Nanobody design against a Brevibacillus DUF1904 family protein

This site posed a problem of mixed chemistry: aromatic and aliphatic side chains, which favor burial, lay among acidic and basic ones, which are costly to strip of water. The target was a DUF1904 family protein from Brevibacillus, possibly a single domain of it. All structures and binding effects here were computed, so however believable, they remain unmeasured predictions.

Target sequence: MPQLLLRGITAEQACNMSEALLSELAEICECGTDNFILECIPTISIFEGKQVQTYPFIHVYWFERGTEVRDRFATCVSKHVLSQGISEVEIAFSIFETNSYYVNGKRCFDEAATEE

Starting nanobody: QVQLQESGGGLVQAGGSLRLSCAASGRITGDYFMGWFRKAPGKEREFVAAILWPGPNPYYADSVKGRFAFSRDNAKNTVYLQMNSLKPEDTAVYYCVAVRLYFSDGLRPVREPYWGQGTQVTVSS

Co-folded model of the target and the binder:
Amino acid sequence: MPQLLLRGITAEQACNMSEALLSELAEICECGTDNFILECIPTISIFEGKQVQTYPFIHVYWFERGTEVRDRFATCVSKHVLSQGISEVEIAFSIFETNSYYVNGKRCFDEAATEE
Amino acid sequence: QVQLQESGGGLVQAGGSLRLSCAASGRITGDYFMGWFRKAPGKEREFVAAILWPGPNPYYADSVKGRFAFSRDNAKNTVYLQMNSLKPEDTAVYYCVAVRLYFSDGLRPVREPYWGQGTQVTVSS
């Protein structure tokens, strides 16, 4: 369930790279492309009292897969972002904990690992 | 699609150890969590332990933390539950479960559980 939140990247840029990016990420994570969300976050950046251009920043929220997979994931994302004519990008990862992830009010592994 | 077979249950004295195995048939991909639940008579089904396949860090219920150890063998599509310092209250049917998380049409999150048949663990005083 990796969720990629894109700041300083346009919807057009995201759409242009999305199929190739998600196909490669799915290989890296050994899953289907139906495991990913790619979302552009509209941002207004303020520096020293002025509105400035938002620096390209991607926050990945996911379930942990280990450092090797994370490094490959980050390299892959960076490659595709730079291919859009973006000169620099930062990427940070945050981990979902299984006991705090809910679907329709049910935890991922709760007593109600029920039919859906 | 995924079928799960538990083994390694049995009768053990309090303070003893058992190792449960769960072999998966079918394809286990990186969007699956593998885990254990247990059901004791007169009690509701209780979460025991889980891991993202093939992630590094298992998660445990508080009642078993420090006594149970979850591990996996990716080559065999098998997960294990090492149960140490067993207590009579650990007596239950232990179920292996695989849960797939994915997005369906329109980015709707879906949770698909697959259950094993269960293996009985009995801890005598």
């Amino acid at each position: 369930m990796p969720q990629l939140l894109l700041r300083g990247i346009t919807a057009e840029q995201a759409c242009n790279m999305s199929e190739a990016l998600l196909s490669e990420l799915a290989e890296i994570c050994e899953c289907g492309t139906d495991n990913f969300i790619l979302e552009c976050i509209p941002t207004i950046s303020i520096f020293e009292g002025k509105q400035v251009q938002t620096y390209p920043f991607i926050h990945v929220y996911w379930f942990e897969r280990g450092t090797e997979v994370r490094d490959r994931f980050a390299t892959c994302v960076s490659k595709h972002v730079l291919s859009q004519g973006i000169s620099e990008v930062e990427i940070a990862f945050s981990i979902f904990e299984t006991n705090s992830y809910y679907v329709n009010g049910k935890r991922c592994f709760d007593e109600a690992a029920t039919e859906e | 699609q995924v079928q799960l077979q538990e083994s390694g249950g049995g009768l053990v004295q309090a303070g003893g150890s058992l190792r449960l195995s769960c072999a998966a048939s079918g394809r286990i991909t990186g969007d699956y969590f593998m885990g254990w639940f247990r059901k004791a008579p007169g009690k509701e089904r209780e979460f025991v332990a889980a891991i993202l396949w093939p992630g590094p860090n298992p998660y445990y219920a508080d009642s078993v933390k420090g006594r149970f150890a979850f591990s996996r063998d990716n080559a065999k599509n098998t997960v294990y539950l090492q149960m140490n310092s067993l207590k009579p209250e650990d007596t239950a049917v232990y179920y292996c479960v695989a849960v797939r998380l994915y997005f369906s049409d329109g980015l709707r999150p879906v949770r698909e559980p697959y259950w094993g048949q269960g293996t009985q663990v009995t801890v005598s005083s």

Numbering is sequential along each chain, rather than by an antibody scheme. Residues belong to the nanobody unless marked as the target's. Each trial mutated the reference, meaning the best design up to that point, and was compared with it.

Trial 1. Y59F/V99L/Y102L/P109W altered CDR2 and CDR3. Y59 had hydrogen-bonded to target N99, V99 and Y102 had rested on target F109 and D34 respectively, and P109 had grazed target M1 and V103. Computed binding went down sharply. No reliable complex emerged, so the lost hydroxyls could not be separated from the added bulk as possible causes.

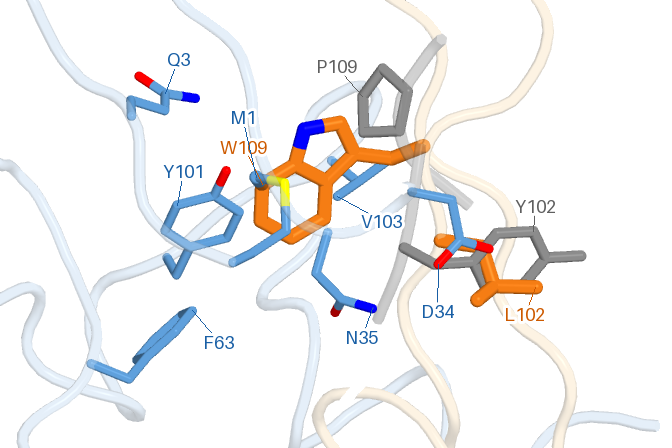
P109W and Y102L near target M1, D34 and V103, with old side chains gray, new ones orange and target residues blue. Only one of the repeated predictions is pictured each time, with dashes for its possible hydrogen bonds; only those that persist from model to model count as bonds in the text.

Trial 2. L101A/Y102G shortened two CDR3 residues. L101 had contacted target M1, F63, Y101 and C108, with a backbone hydrogen bond to target N35, while Y102 had lain against target D34. The pair was predicted to diminish binding greatly. The pose became uncertain, plausibly because hydrophobic packing was removed and glycine loosened the loop.

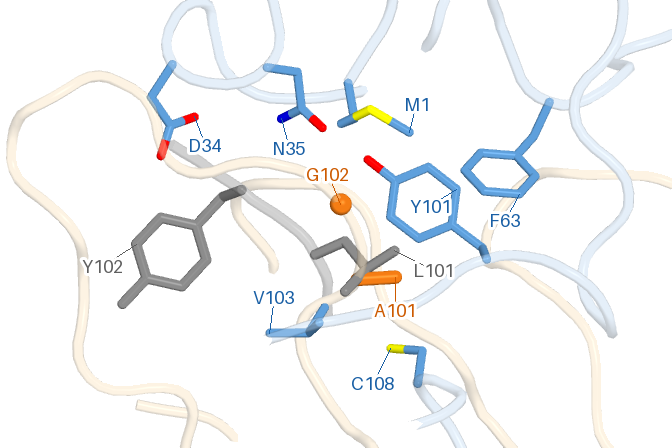
L101A and Y102G with target M1, D34, F63 and C108.

Trial 3. In Y102W/L107I, both in CDR3, the original residues had touched target D34 and, faintly, I37. Computed binding held about level, and the reference stayed. Both replacements kept those contacts, suggesting that a larger aromatic ring could serve at 102.

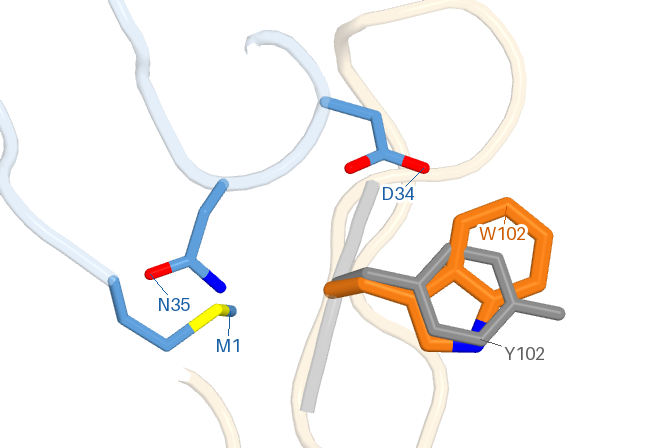
Y102W beside target M1, D34 and N35.

Trial 4. N57R/F103V paired a CDR2 residue lacking steady contact with a CDR3 ring that had met target M1, D34, N35, F36 and I37. Computed binding went down. V103 kept the backbone hydrogen bond to target D34 but lost the packing, the likelier cause, since R57 remained unengaged.

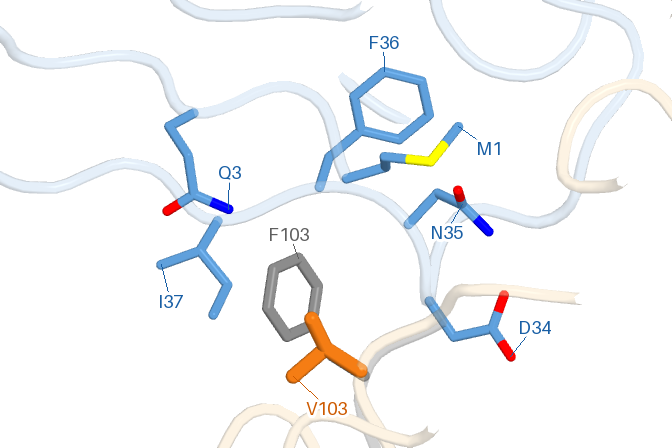
F103V with target M1 and D34 through I37.

Trial 5. D31S/G35A changed CDR1, where D31 had touched target C31, close to the like charge of target D34, and G35 had skimmed target F109. The mutations were predicted to diminish binding. Neither new residue made steady contact, and V97 and V99 lost target F109, although Y59 gained it. Disturbed packing may have outweighed any relief of charge repulsion.

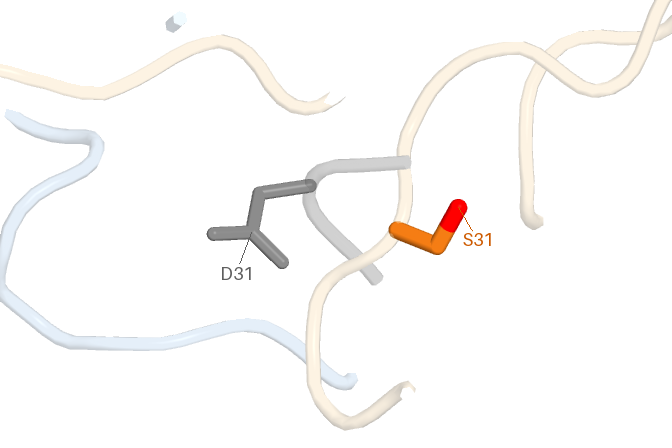
D31S, with the old binder overlaid on the new pose and no target residue near enough to draw.

Trial 6. D31R/Y102V reversed the charge near target C31 and D34 and removed the ring resting on target D34. A steep drop in computed binding followed. With no trustworthy pose, the cause stayed open, though this was another poor result involving a nonaromatic residue at 102.

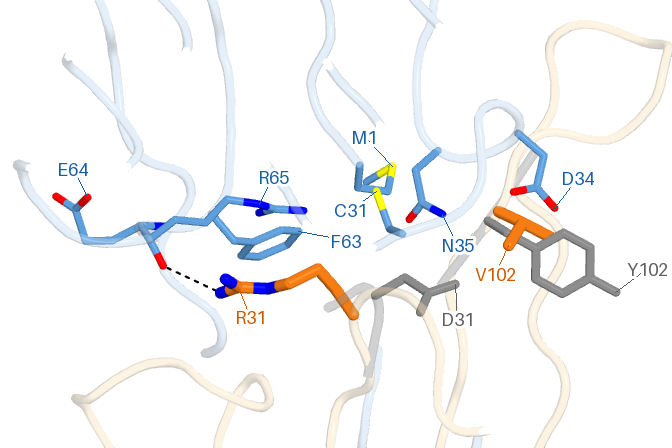
D31R and Y102V near target C31, D34 and N35.

Trial 7. F33H/L52F/F103Y/P113Y spanned all three CDRs. F33 had touched target F63, T98, C108 and F109; L52, target F63 and R65; F103, target M1 and D34 through I37; and P113, only the edge of target E115. Computed binding went up, making this the reference. H33 gave up target C108 but hydrogen-bonded to target T98, and F52 added target E64. Y103 kept its packing and bonded to target Q3, while Y113 bonded to the target C108 backbone. Rings that both pack and hydrogen-bond probably suited this mixed surface, but no single mutation could be credited.

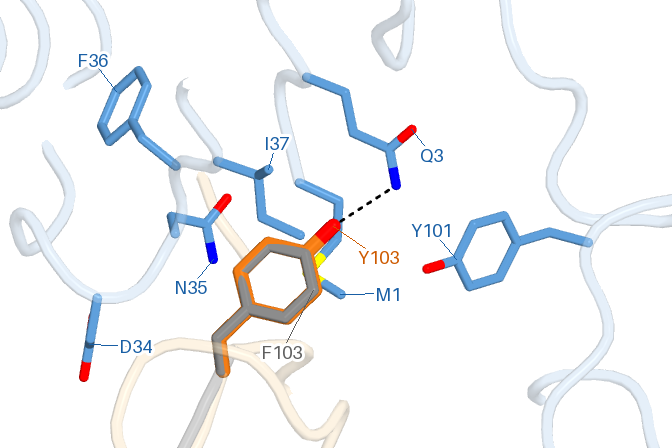
F103Y with target M1, Q3 and D34 through I37.

Trial 8. G55Y/R100K replaced a CDR2 glycine that had brushed target E64 and a CDR3 arginine salt-bridged to target D34. Together they were predicted to boost binding, and both were carried forward. Y55 lay along target E64, R65 and G66, whereas K100 had no steady partner. The new packing may have more than repaid the lost salt bridge.

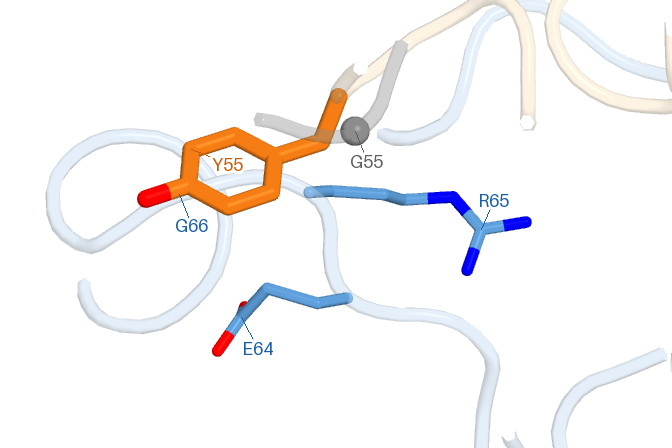
G55Y against target E64, R65 and G66.

Trial 9. Y55W/Y103V exchanged two tyrosines, the first on target E64 through G66, the second on target M1, Q3 and D34 through I37. Computed binding went far down. W55 retained only target E64, V103 lost target Q3, N35 and F36, and backbone hydrogen bonds from G30 and L101 disappeared. Both replacements apparently fitted less closely.

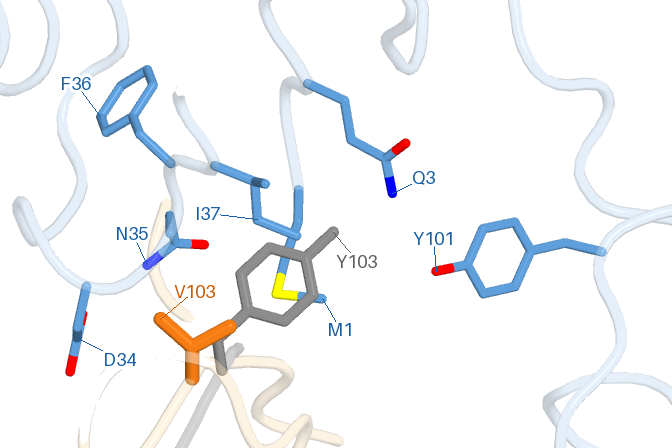
Y103V with target M1, Q3 and D34 through I37.

Trial 10. G35R/P54Y/Y55R/L107V involved Y55, which had covered target E64 through G66, and three residues marginally touching target F109, R65 and I37, respectively. This set was predicted to diminish binding substantially. The pose moved: Y54 reached target R65, but R55 only skimmed target E64, and H33 lost target F63 and its bond to target T98. The new bulk and charge may have unseated the loops.

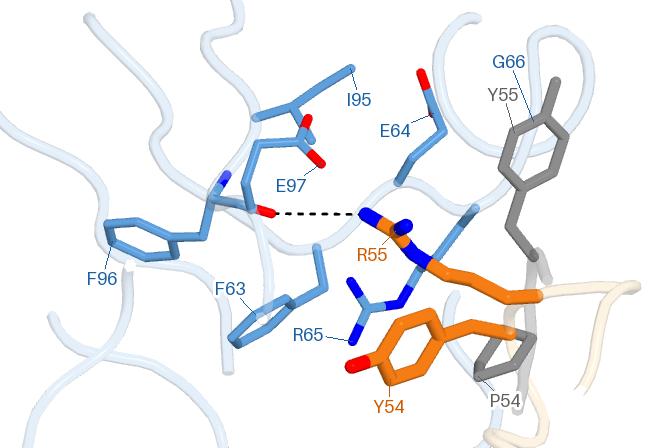
Y55R and P54Y near target F63 through G66 and E97.

Trial 11. G30M/Y103I changed the CDR1 glycine whose backbone had bonded to target E30 and R65, and the tyrosine spanning target M1, Q3 and D34 through I37. Computed binding went down heavily. The complex could not be placed reliably, leaving the cause uncertain, though isoleucine, like valine, lacks the ring's reach.

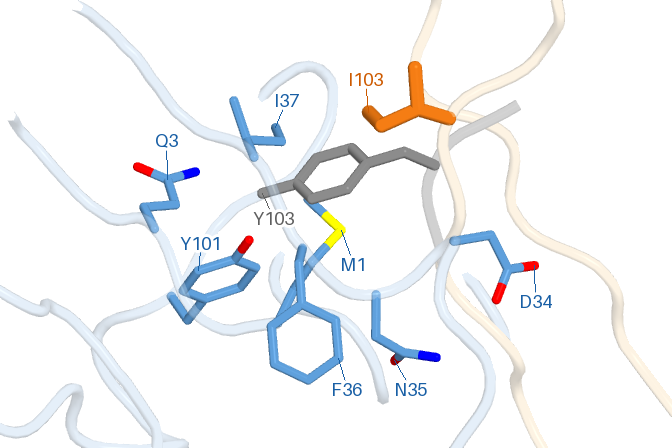
Y103I near target M1, Q3 and D34 through I37.

Trial 12. G30H/P54W enlarged G30, with its bonds to target E30 and R65, and P54, at the fringe of target R65. The result was a large fall in computed binding. H30 touched target C29 and E30 and bonded to the former's backbone, but glycine's hydrogen bonds were gone; W54 made only glancing contact. Glycine may permit a backbone approach that larger residues hinder.

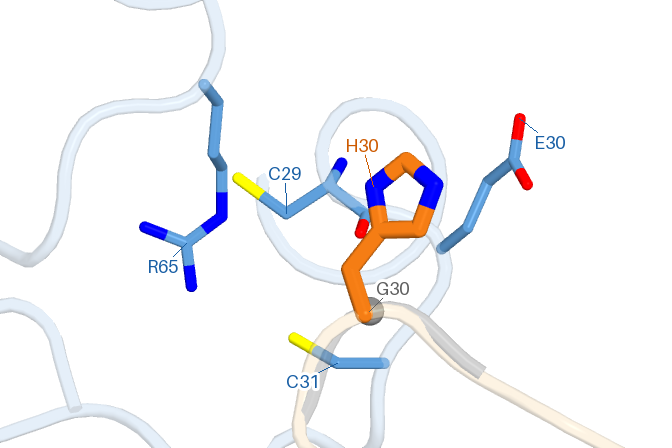
G30H with target C29, E30, C31 and R65.

Trial 13. F52L/N57K restored the original leucine where F52 had covered target F63, E64 and R65, and changed an asparagine just within reach of target E97. Computed binding went down markedly. L52 held only target F63, K57 found no partner, and H33 lost target T98. The ring at 52 may therefore also have supported H33.

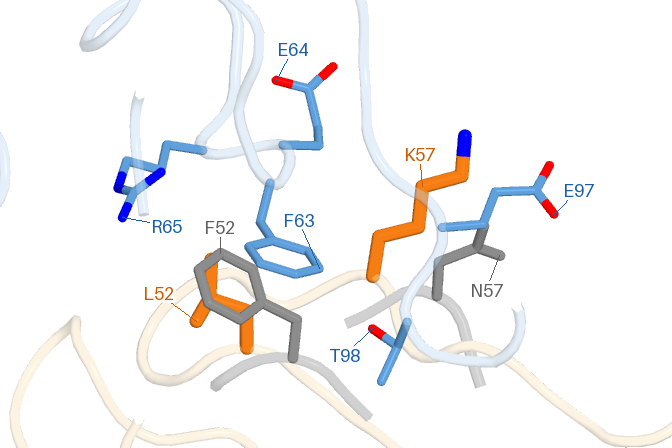
F52L and N57K near target F63, R65, E97 and T98.

Trial 14. D105P/G106S altered two CDR3 residues with no steady target contact. The change was predicted to boost binding and became the reference. Neither new residue engaged the target, and R111 lost target V103, so contacts did not explain the gain. Stiffening the loop or removing a negative charge might have helped.

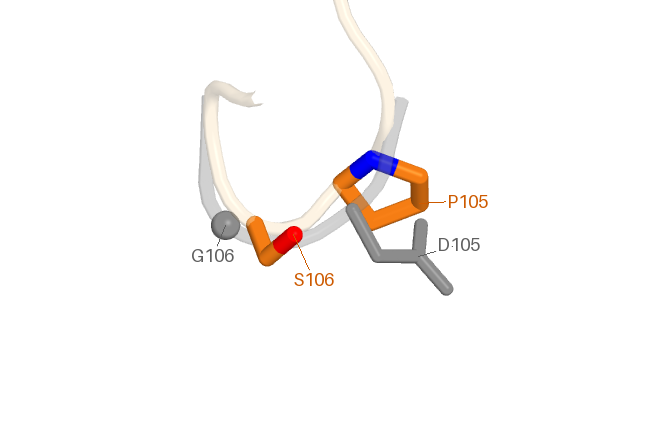
D105P and G106S, with no target residue near enough to draw.

Trial 15. Y55R/L101I replaced the tyrosine on target E64 through G66 and the leucine that had touched target M1, F63 and C108 and bonded through its backbone to target N35. Computed binding went down severely. In a shifted pose, R55 formed a salt bridge with target E97, but I101 lost target F63 and N35, and H33 lost target F63 and T98. The ion pair apparently could not replace close shape matching.

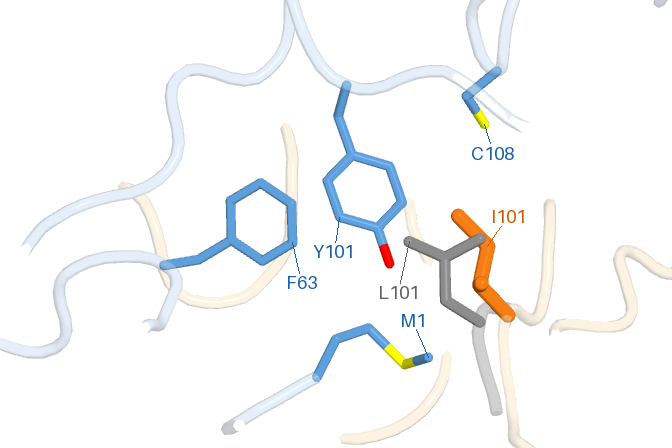
L101I with target M1, F63, Y101 and C108.

The best design came from trial 14 and carried F33H/L52F/G55Y/R100K/F103Y/D105P/G106S/P113Y. Its predicted binding was far above the starting design's, and its interface was modelled with confidence.

Final nanobody: QVQLQESGGGLVQAGGSLRLSCAASGRITGDYHMGWFRKAPGKEREFVAAIFWPYPNPYYADSVKGRFAFSRDNAKNTVYLQMNSLKPEDTAVYYCVAVKLYYSPSLRPVREYYWGQGTQVTVSS

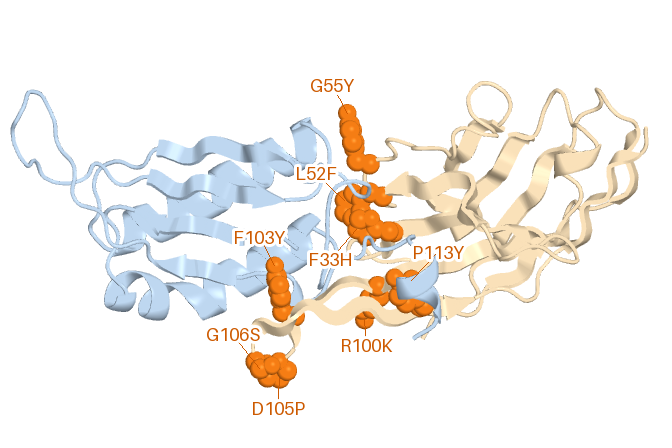
The final complex, with the target pale blue, the binder pale orange and mutated side chains as orange spheres.

Although mutations were always tested in groups, the predictions favored a consistent pattern. Target F109 was enclosed by H33, F37, F47, A50, V97 and V99. The patch around target M1, F63 and D34 through I37 favored leucine at 101, an aromatic at 102 and a ring at 103, with tyrosine also reaching target Q3. The target F63 through G66 loop suited F52 and Y55. Hydrogen bonds came from H33 to target T98, from R111 and Y113 to the target K106 through C108 backbone, and from the G30 backbone to target E30 and R65. Away from the contacts, P105 and S106 were favored together.

The predictions argued against nonaromatic residues at 102 or 103, alanine or isoleucine at 101, arginine or tryptophan at 55, and enlarging G30, G35 or P54. Overall, they favored well-fitted rings and intact backbone hydrogen bonds over added positive charge.